Variants of a minibinder against an actinomycete ester cyclase

The target was an ester cyclase from Actinomycetes: MSEDQTAINKATCNRGTQAVNSGDADLISTTFDEVFDPDVLIRTPLPIGTTGVEAIKEVFTKLLGAFPDLHITTEDVIAEGDKVVSRNTVSGTHQGEYMGIPPTGKAVTWQEIMIVRFEDGRITETWGVVDVLSQMRQLGVIPAGPS

The starting design was a 75-residue minibinder: GVKLREVSKEVYENLKEAIKNQNFEEYEEFELPNGSEVLFFPAEHVFLLFIKKEGKYYLGEANEEELEEYLKLIN

Backbone model:
Amino acid sequence: MSEDQTAINKATCNRGTQAVNSGDADLISTTFDEVFDPDVLIRTPLPIGTTGVEAIKEVFTKLLGAFPDLHITTEDVIAEGDKVVSRNTVSGTHQGEYMGIPPTGKAVTWQEIMIVRFEDGRITETWGVVDVLSQMRQLGVIPAGPS
Amino acid sequence: GVKLREVSKEVYENLKEAIKNQNFEEYEEFELPNGSEVLFFPAEHVFLLFIKKEGKYYLGEANEEELEEYLKLIN
Repeated sequence: MSEDQTAINKATCNRGTQAVNSGDADLISTTFDEVFDPDVLIRTPLPIGTTGVEAIKEVFTKLLGAFPDLHITTEDVIAEGDKVVSRNTVSGTHQGEYMGIPPTGKAVTWQEIMIVRFEDGRITETWGVVDVLSQMRQLGVIPAGPS
Repeated sequence: GVKLREVSKEVYENLKEAIKNQNFEEYEEFELPNGSEVLFFPAEHVFLLFIKKEGKYYLGEANEEELEEYLKLIN
């Protein structure tokens, strides 16, 4: 993978992130159709019945419903070969249902790391980890620690 | 002792699935005889409890001593 192609792949990831940060559902849908292969492989199982790019769109629809002010700050971006790794800080205010949890009004901030693999300028495979434990503690779902 | 919060079945299942599939902290899983589960997070030295009791669902967090006390009560 040439250095020019890795820079292009990083920029493609950034286009996806900026679309999410816009909060504009039409821009997100259009951008994701350009950034992702329609049949992108999602290696982090999602609790939804869709696959491919439509599954990723559904995840962000639910996230923006729960956190209308959702914002993704990319802290690090590393590219080598056909892969891009992003370390992100995600923030939002819990104002809609999330994972069955009614809105709490709490501001939350959590970390995530995403790895994506490119083929022909589009993301064809994704892996990700999210600091779910921190997120749930901030939302108050897990009770205060033992005494 | 261990503090437990009653949650809906949906929250119980969604949180468990999210941790198994997405959480980046490593954990060890232990199943209890009644189908409840305990996740041990070695980096934090804490136990996350997924408790089923009398048709209800609970979440809790415990240290080792509190977990040992809880386990005596259910045996």

The site lay mostly near the target's C-terminus, along a strand ending in Val129 and Val130, a helix bearing Val132, Leu133, Met136 and Arg137, and the tail from Gly140 onward. A separate target loop contributed Met99, Gly100 and Ile101. The binder's first helix lay against that loop and the target helix, binder residues 22 to 24 met the strand, and the binder's sheet faced Leu133, Arg137 and Ile142. All structures and effects described here were computed, and none was measured experimentally.

Each variant was compared with the parent sequence, meaning the best design up to that point. Mutations always refer to the binder.

L15R/L59F was strongly disfavored by the calculation. Binder Leu15 had rested against target Met136 and Ile142, while Leu59 only grazed the target's tail. The variant could not be placed reliably. A charge among those nonpolar side chains was a plausible cause, although the two mutations were not separated here.

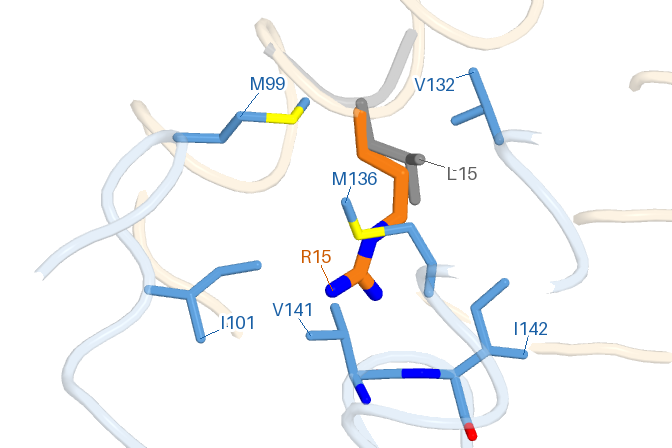
L15R overlaid on the parent pose near target Met136 and Ile142, with the old side chain gray, the new one orange and target residues blue. In every panel, a dashed line is a polar contact in that particular model; some don't hold up in repeat predictions, and the text doesn't count them.

Q22L/E61Y left predicted binding about the same. Binder Leu22 kept the backbone hydrogen bond to target Val130 and added packing against it. Tyr61 gave up the glutamate's salt bridge to target Arg137 and lay against Ile142, Gly145 and Pro146, so new packing may have offset the lost charge pair. Neither mutation was kept.

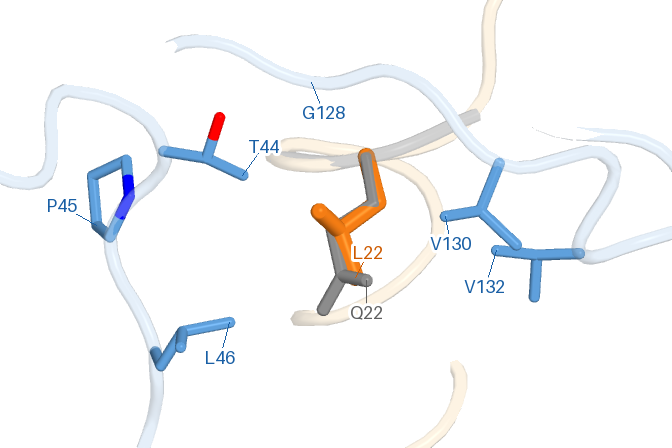
Q22L beside target Thr44, Val130 and Val132.

N23D also made no appreciable difference to the calculation. Binder Asn23 had hydrogen-bonded to the backbone of target Val132 and Leu133, whereas the aspartate bonded to Thr44 and the Gly128 backbone and touched Trp127. The loop seemed to have traded one arrangement for an equivalent one, and the parent sequence stood.

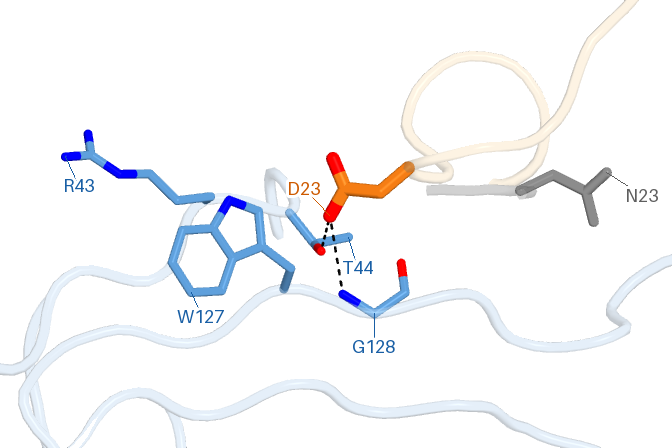
N23D near target Arg43, Thr44, Trp127 and Gly128, with the old binder overlaid on the new pose.

L48K/E61F was predicted to bind far worse. In the binder's sheet, Leu48 had contacted target Ile142 and Glu61 had paired with target Arg137; the variant gave no dependable model. Since an aromatic residue had already been tolerated at position 61, I would suspect the lysine, which put a charge at a hydrophobic contact.

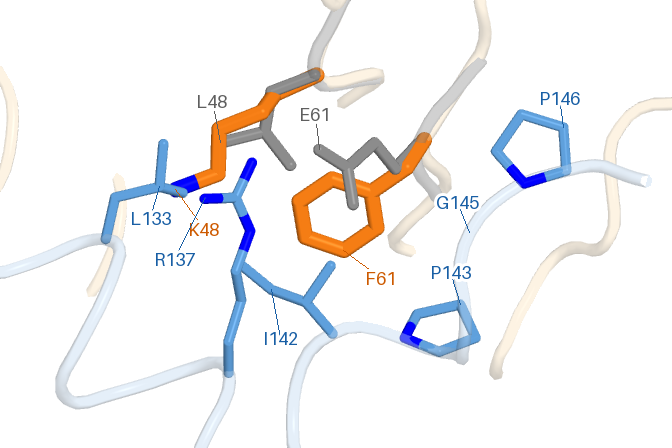
L48K/E61F overlaid on the parent pose near target Leu133, Arg137 and Ile142.

With Q22S/E28Y, predicted binding was essentially unchanged, and the pair was dropped. Binder Ser22 lost the contact with target Thr44 but retained the main-chain hydrogen bond to Val130, which needs no particular side chain. Binder position 28 made no persistent contact as either residue.

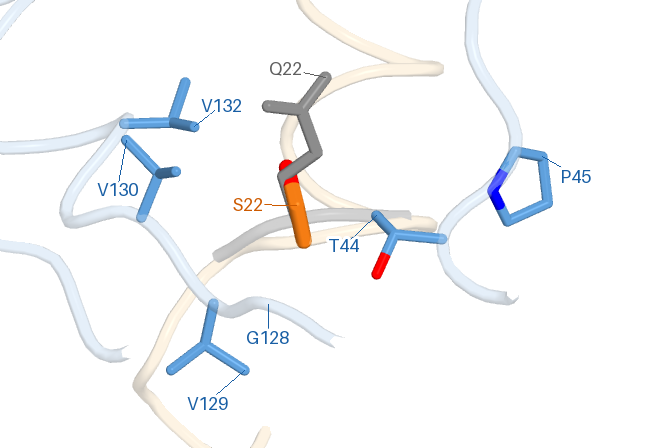
Q22S beside target Thr44, Val129 and Val130.

R5S/E25I came out about level with the parent sequence and was not retained. Binder Ser5 still touched target Pro143 but lacked the arginine's hydrogen bond to the Gly140 backbone. Ile25 reached target Val129, where the glutamate had made no lasting contact, so a gain in one binder loop may have masked a loss in the other.

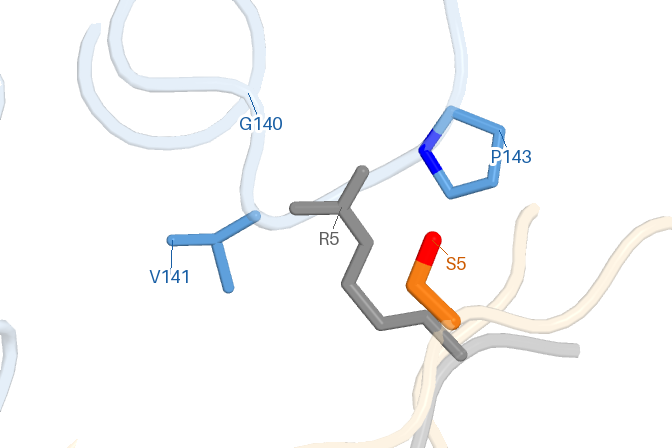
R5S beside target Gly140, Val141 and Pro143.

R5L/N23W was expected to hurt binding. It removed the binder side chains that hydrogen-bonded to the target backbone at Gly140 and at Val132 and Leu133. Tryptophan may also have been too bulky for its loop, but without a trustworthy pose neither mutation could be singled out.

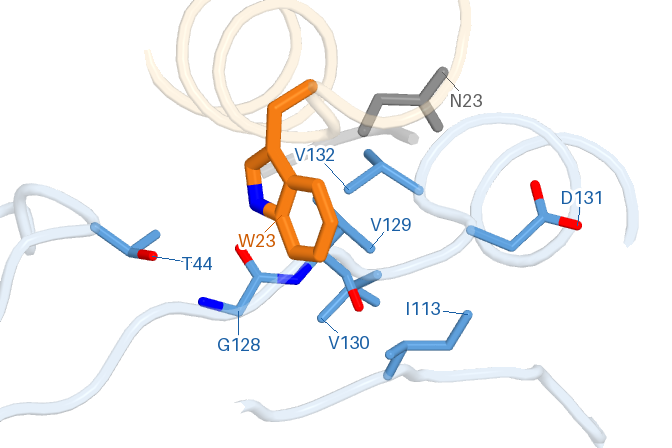
N23W overlaid on the parent pose near target Thr44 and Gly128 to Val132.

The calculation heavily disfavored L59Q/A62L. Both positions lay on the binder's fourth strand, where Leu59 had only brushed target Val141 and Pro143 and Ala62 had no stable target contact. Those contacts did not explain so large an effect, and no reliable complex emerged. The binder's own packing may have been disturbed.

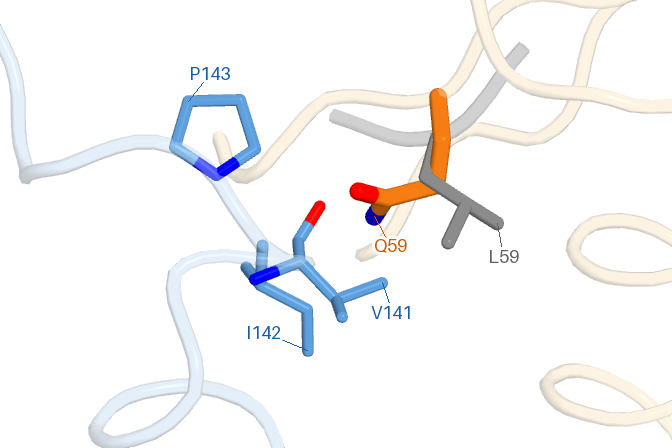
L59Q near target Val141, Ile142 and Pro143.

L15F was predicted to strengthen binding greatly, and this variant became the parent sequence. Where the leucine on the binder's first helix had touched target Met136 and Ile142, the phenylalanine lay among Met99, Ile101, Val132 and Met136. The larger ring apparently filled the hydrophobic space between the target's loop and helix more completely. Binder Val11 also gained contact with target Val141, and binder Leu48 with target Leu133.

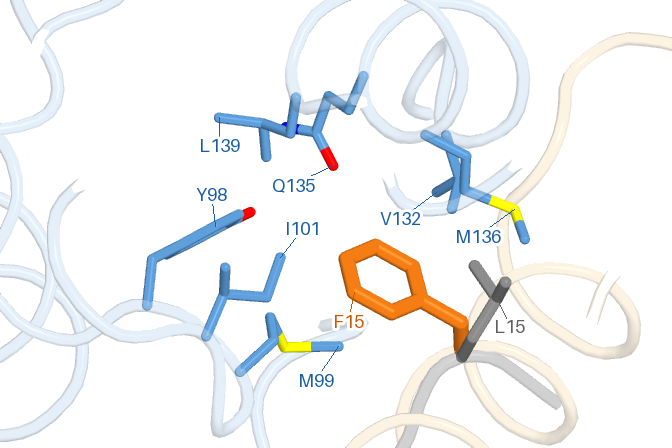
L15F among target Met99, Ile101, Val132 and Met136.

E61T/E66L was predicted to weaken binding. Binder Thr61 stayed against target Ile142 but lost the salt bridge to Arg137, and binder Leu66 could not make the glutamate's hydrogen bonds to target Ser147. Either loss could have mattered; unlike the earlier tyrosine, threonine brought no new packing in exchange.

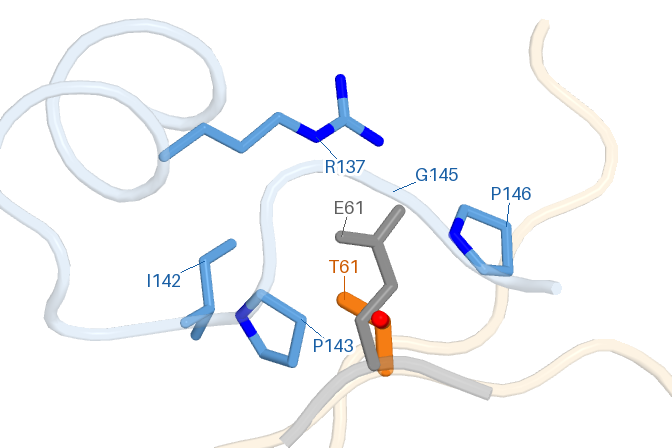
E61T beside target Arg137 and Ile142.

For S8H/N14V, the calculation predicted much worse binding. Binder position 8 had no consistent target contact before or after. Val14 still touched target Met99 but could not replace the asparagine's hydrogen bond to its backbone, and binder Phe15 lost contact with target Val132. This suggested that Asn14 helped seat the helix, though it was never mutated alone.

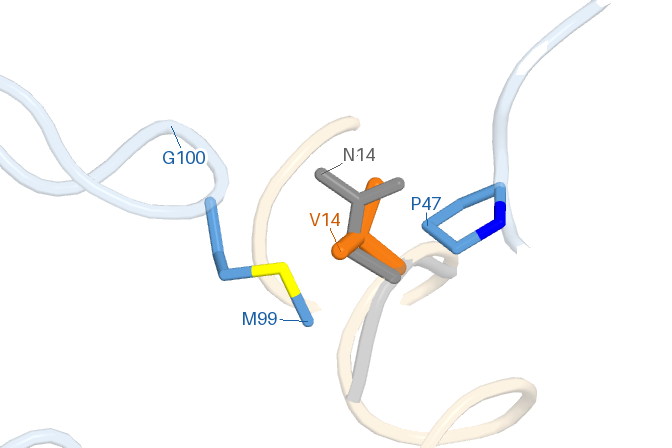
N14V beside target Pro47, Met99 and Gly100.

A18V was disfavored by the calculation. Binder Ala18 had fitted against target Pro45 and Val132, and valine additionally reached Pro47 and Met99. More contact was no advantage here, perhaps because the branched side chain crowded a tight spot or suited the helix less well than alanine.

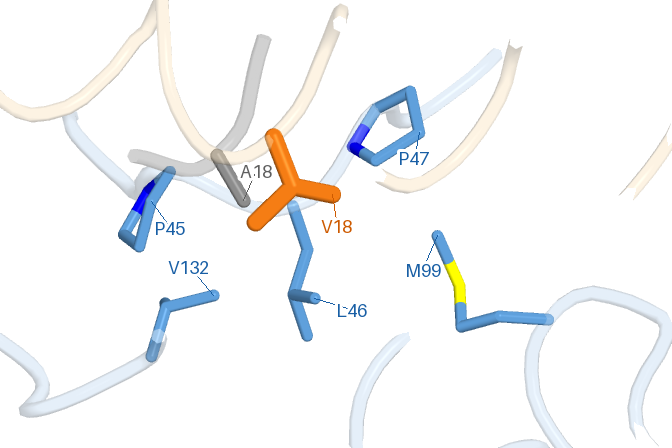
A18V among target Pro45, Pro47, Met99 and Val132.

L4Y/R5E was predicted to bind worse. Binder residue 4 merely skimmed target Pro143 in either form. Glu5 kept its contact with that proline but lost the hydrogen bond to target Gly140 and the packing against Val141. A carboxylate cannot donate a hydrogen bond to a backbone carbonyl, which made position 5 the likelier cause.

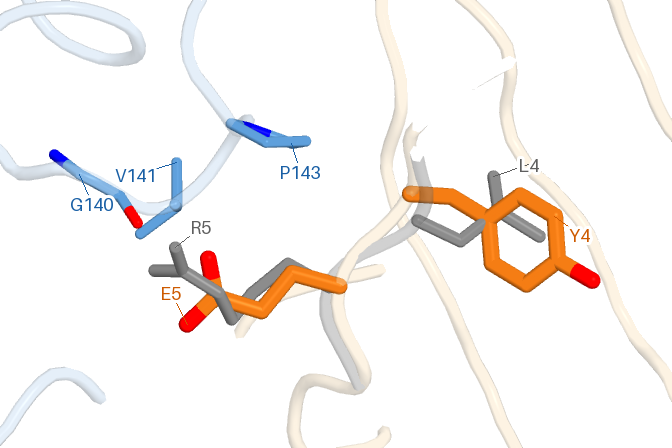
L4Y/R5E beside target Gly140, Val141 and Pro143.

N23D/E25L was favored by the calculation, and both mutations were carried forward. Binder Asp23 exchanged the asparagine's bonds to target Val132 and Leu133 for a salt bridge with Arg43, packing against Trp127 and hydrogen bonds to the Gly128 backbone. Binder Phe24 gained target Ile115, while Leu25 made no regular contact. Because N23D alone had been neutral in the earlier parent sequence, the gain may have depended on replacing Glu25 or on having Phe15 in place.

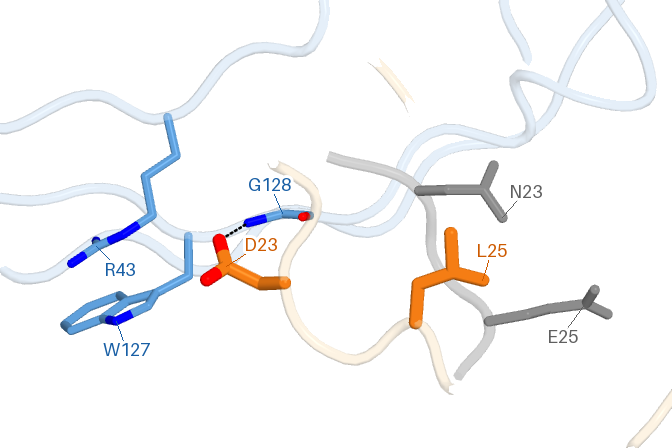
N23D/E25L near target Arg43, Trp127 and Gly128, with the old binder overlaid on the new pose.

G1A/L59F was expected to hurt. Binder Ala1 lost the glycine's backbone hydrogen bond to target Ser147. Phe59 added target Met136 to the leucine's contacts with Val141 and Ile142, but binder Val11 and Phe24 both lost packing. The ring may have displaced its surroundings, although its effect was not isolated.

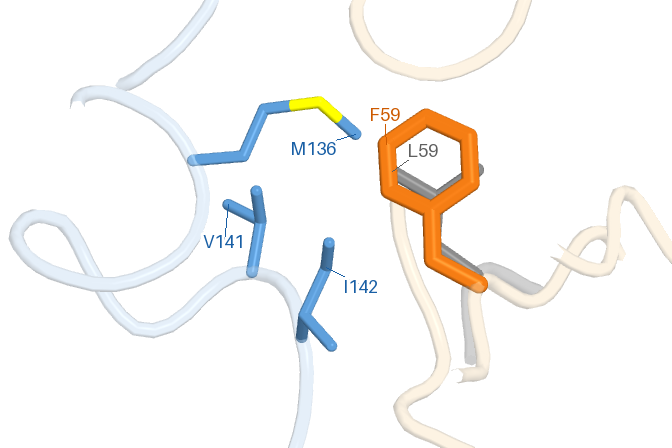
L59F beside target Met136, Val141 and Ile142.

On its own, R5S was predicted to weaken binding. The binder's serine kept only target Pro143, losing the Gly140 hydrogen bond and the Val141 contact, and binder Glu44 no longer paired with target Arg137. The earlier neutral result with this mutation might have reflected compensation by E25I, or a parent sequence in which Arg5 had no Val141 contact to lose.

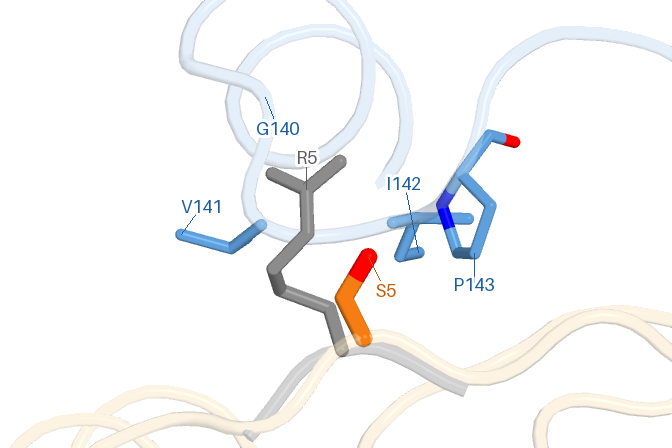
R5S near target Gly140 to Pro143.

K3E/R5K was neither favored nor disfavored, so the parent sequence remained. Binder Lys5 reproduced the arginine's hydrogen bond to target Gly140 and its packing against Val141 and Pro143. Binder Glu3 let go of target Ser147 but stayed on Pro143, with no evident penalty for the reversed charge.

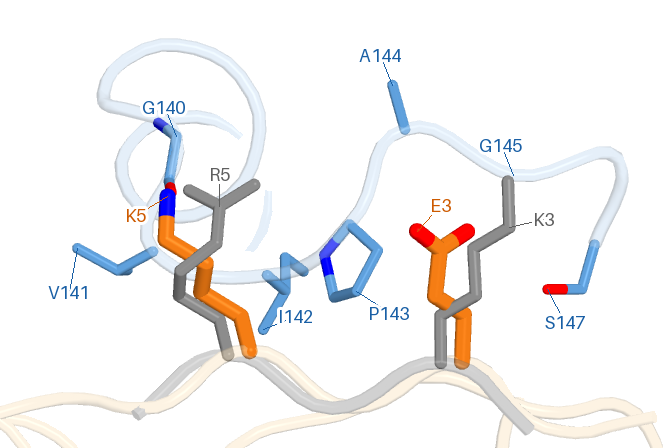
K3E/R5K near target Gly140, Val141, Pro143 and Ser147.

R5K alone likewise left predicted binding where it was and was not adopted. The contacts with target Gly140, Val141 and Pro143 were again preserved, suggesting that either long, basic hydrogen-bond donor could serve at this position.

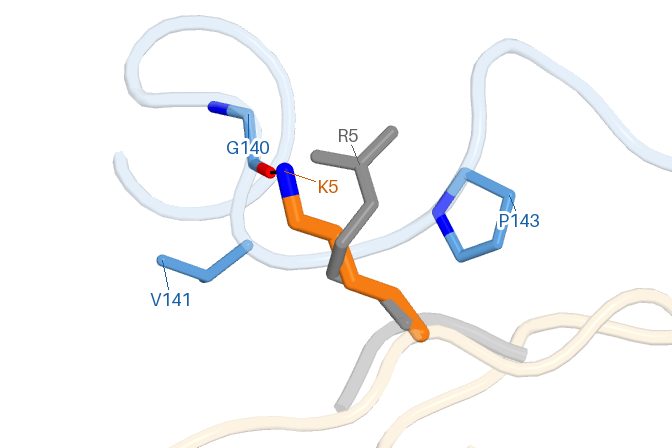
R5K beside target Gly140, Val141 and Pro143.

F41L/N63D was predicted to bind better and was kept. Binder Leu41 made glancing contact with target Leu133, which Phe41 had not steadily touched in the parent sequence, and position 63 had no sustained contact either way. Binder Glu44 gained packing on target Leu133 but lost its salt bridge to Arg137, and binder Leu48 drew away from target Met136 and Ile142. These changes offered no clear explanation for the improvement.

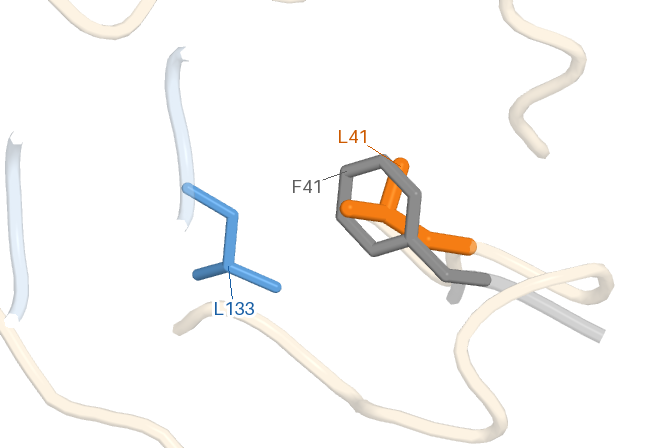
F41L beside target Leu133.

The best design overall carried L15F/N23D/E25L/F41L/N63D. It had a confidently modelled interface and was predicted to bind far better than the start.

Its sequence was: GVKLREVSKEVYENFKEAIKNQDFLEYEEFELPNGSEVLFLPAEHVFLLFIKKEGKYYLGEADEEELEEYLKLIN

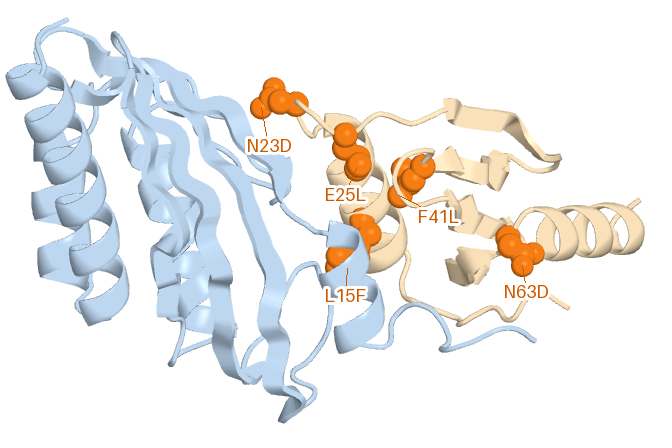
The final complex, with the target pale blue, the binder pale orange and side chains that differ from the start shown as orange spheres.

Above all, the predictions favored a phenylalanine at binder position 15, set among target Met99, Ile101, Val132 and Met136. On the same helix they preferred a small alanine at 18 and, apparently, an asparagine at 14 bonded to the target's Met99 backbone. Along the target's tail, they favored arginine or lysine at binder position 5 to reach Gly140 and Val141. Beside the target's strand, they favored binder Asp23 together with Leu25, the aspartate bonding to target Gly128 and the adjacent Phe24 resting on target Ile115, Trp127 and Val129. The salt bridge to target Arg43 did not persist in the final model. Binder Leu41 and Asp63 were favored as a pair for unclear reasons, while position 22 accepted quite different side chains.

The calculation disfavored valine at binder position 18 and, once the interface had developed, serine at 5. Judging from paired mutations, it also argued against a positive charge at 15 or 48, tryptophan at 23, a polar or bulkier replacement for Leu59, and giving up the salt bridge from binder Glu61 to target Arg137 without new packing in return.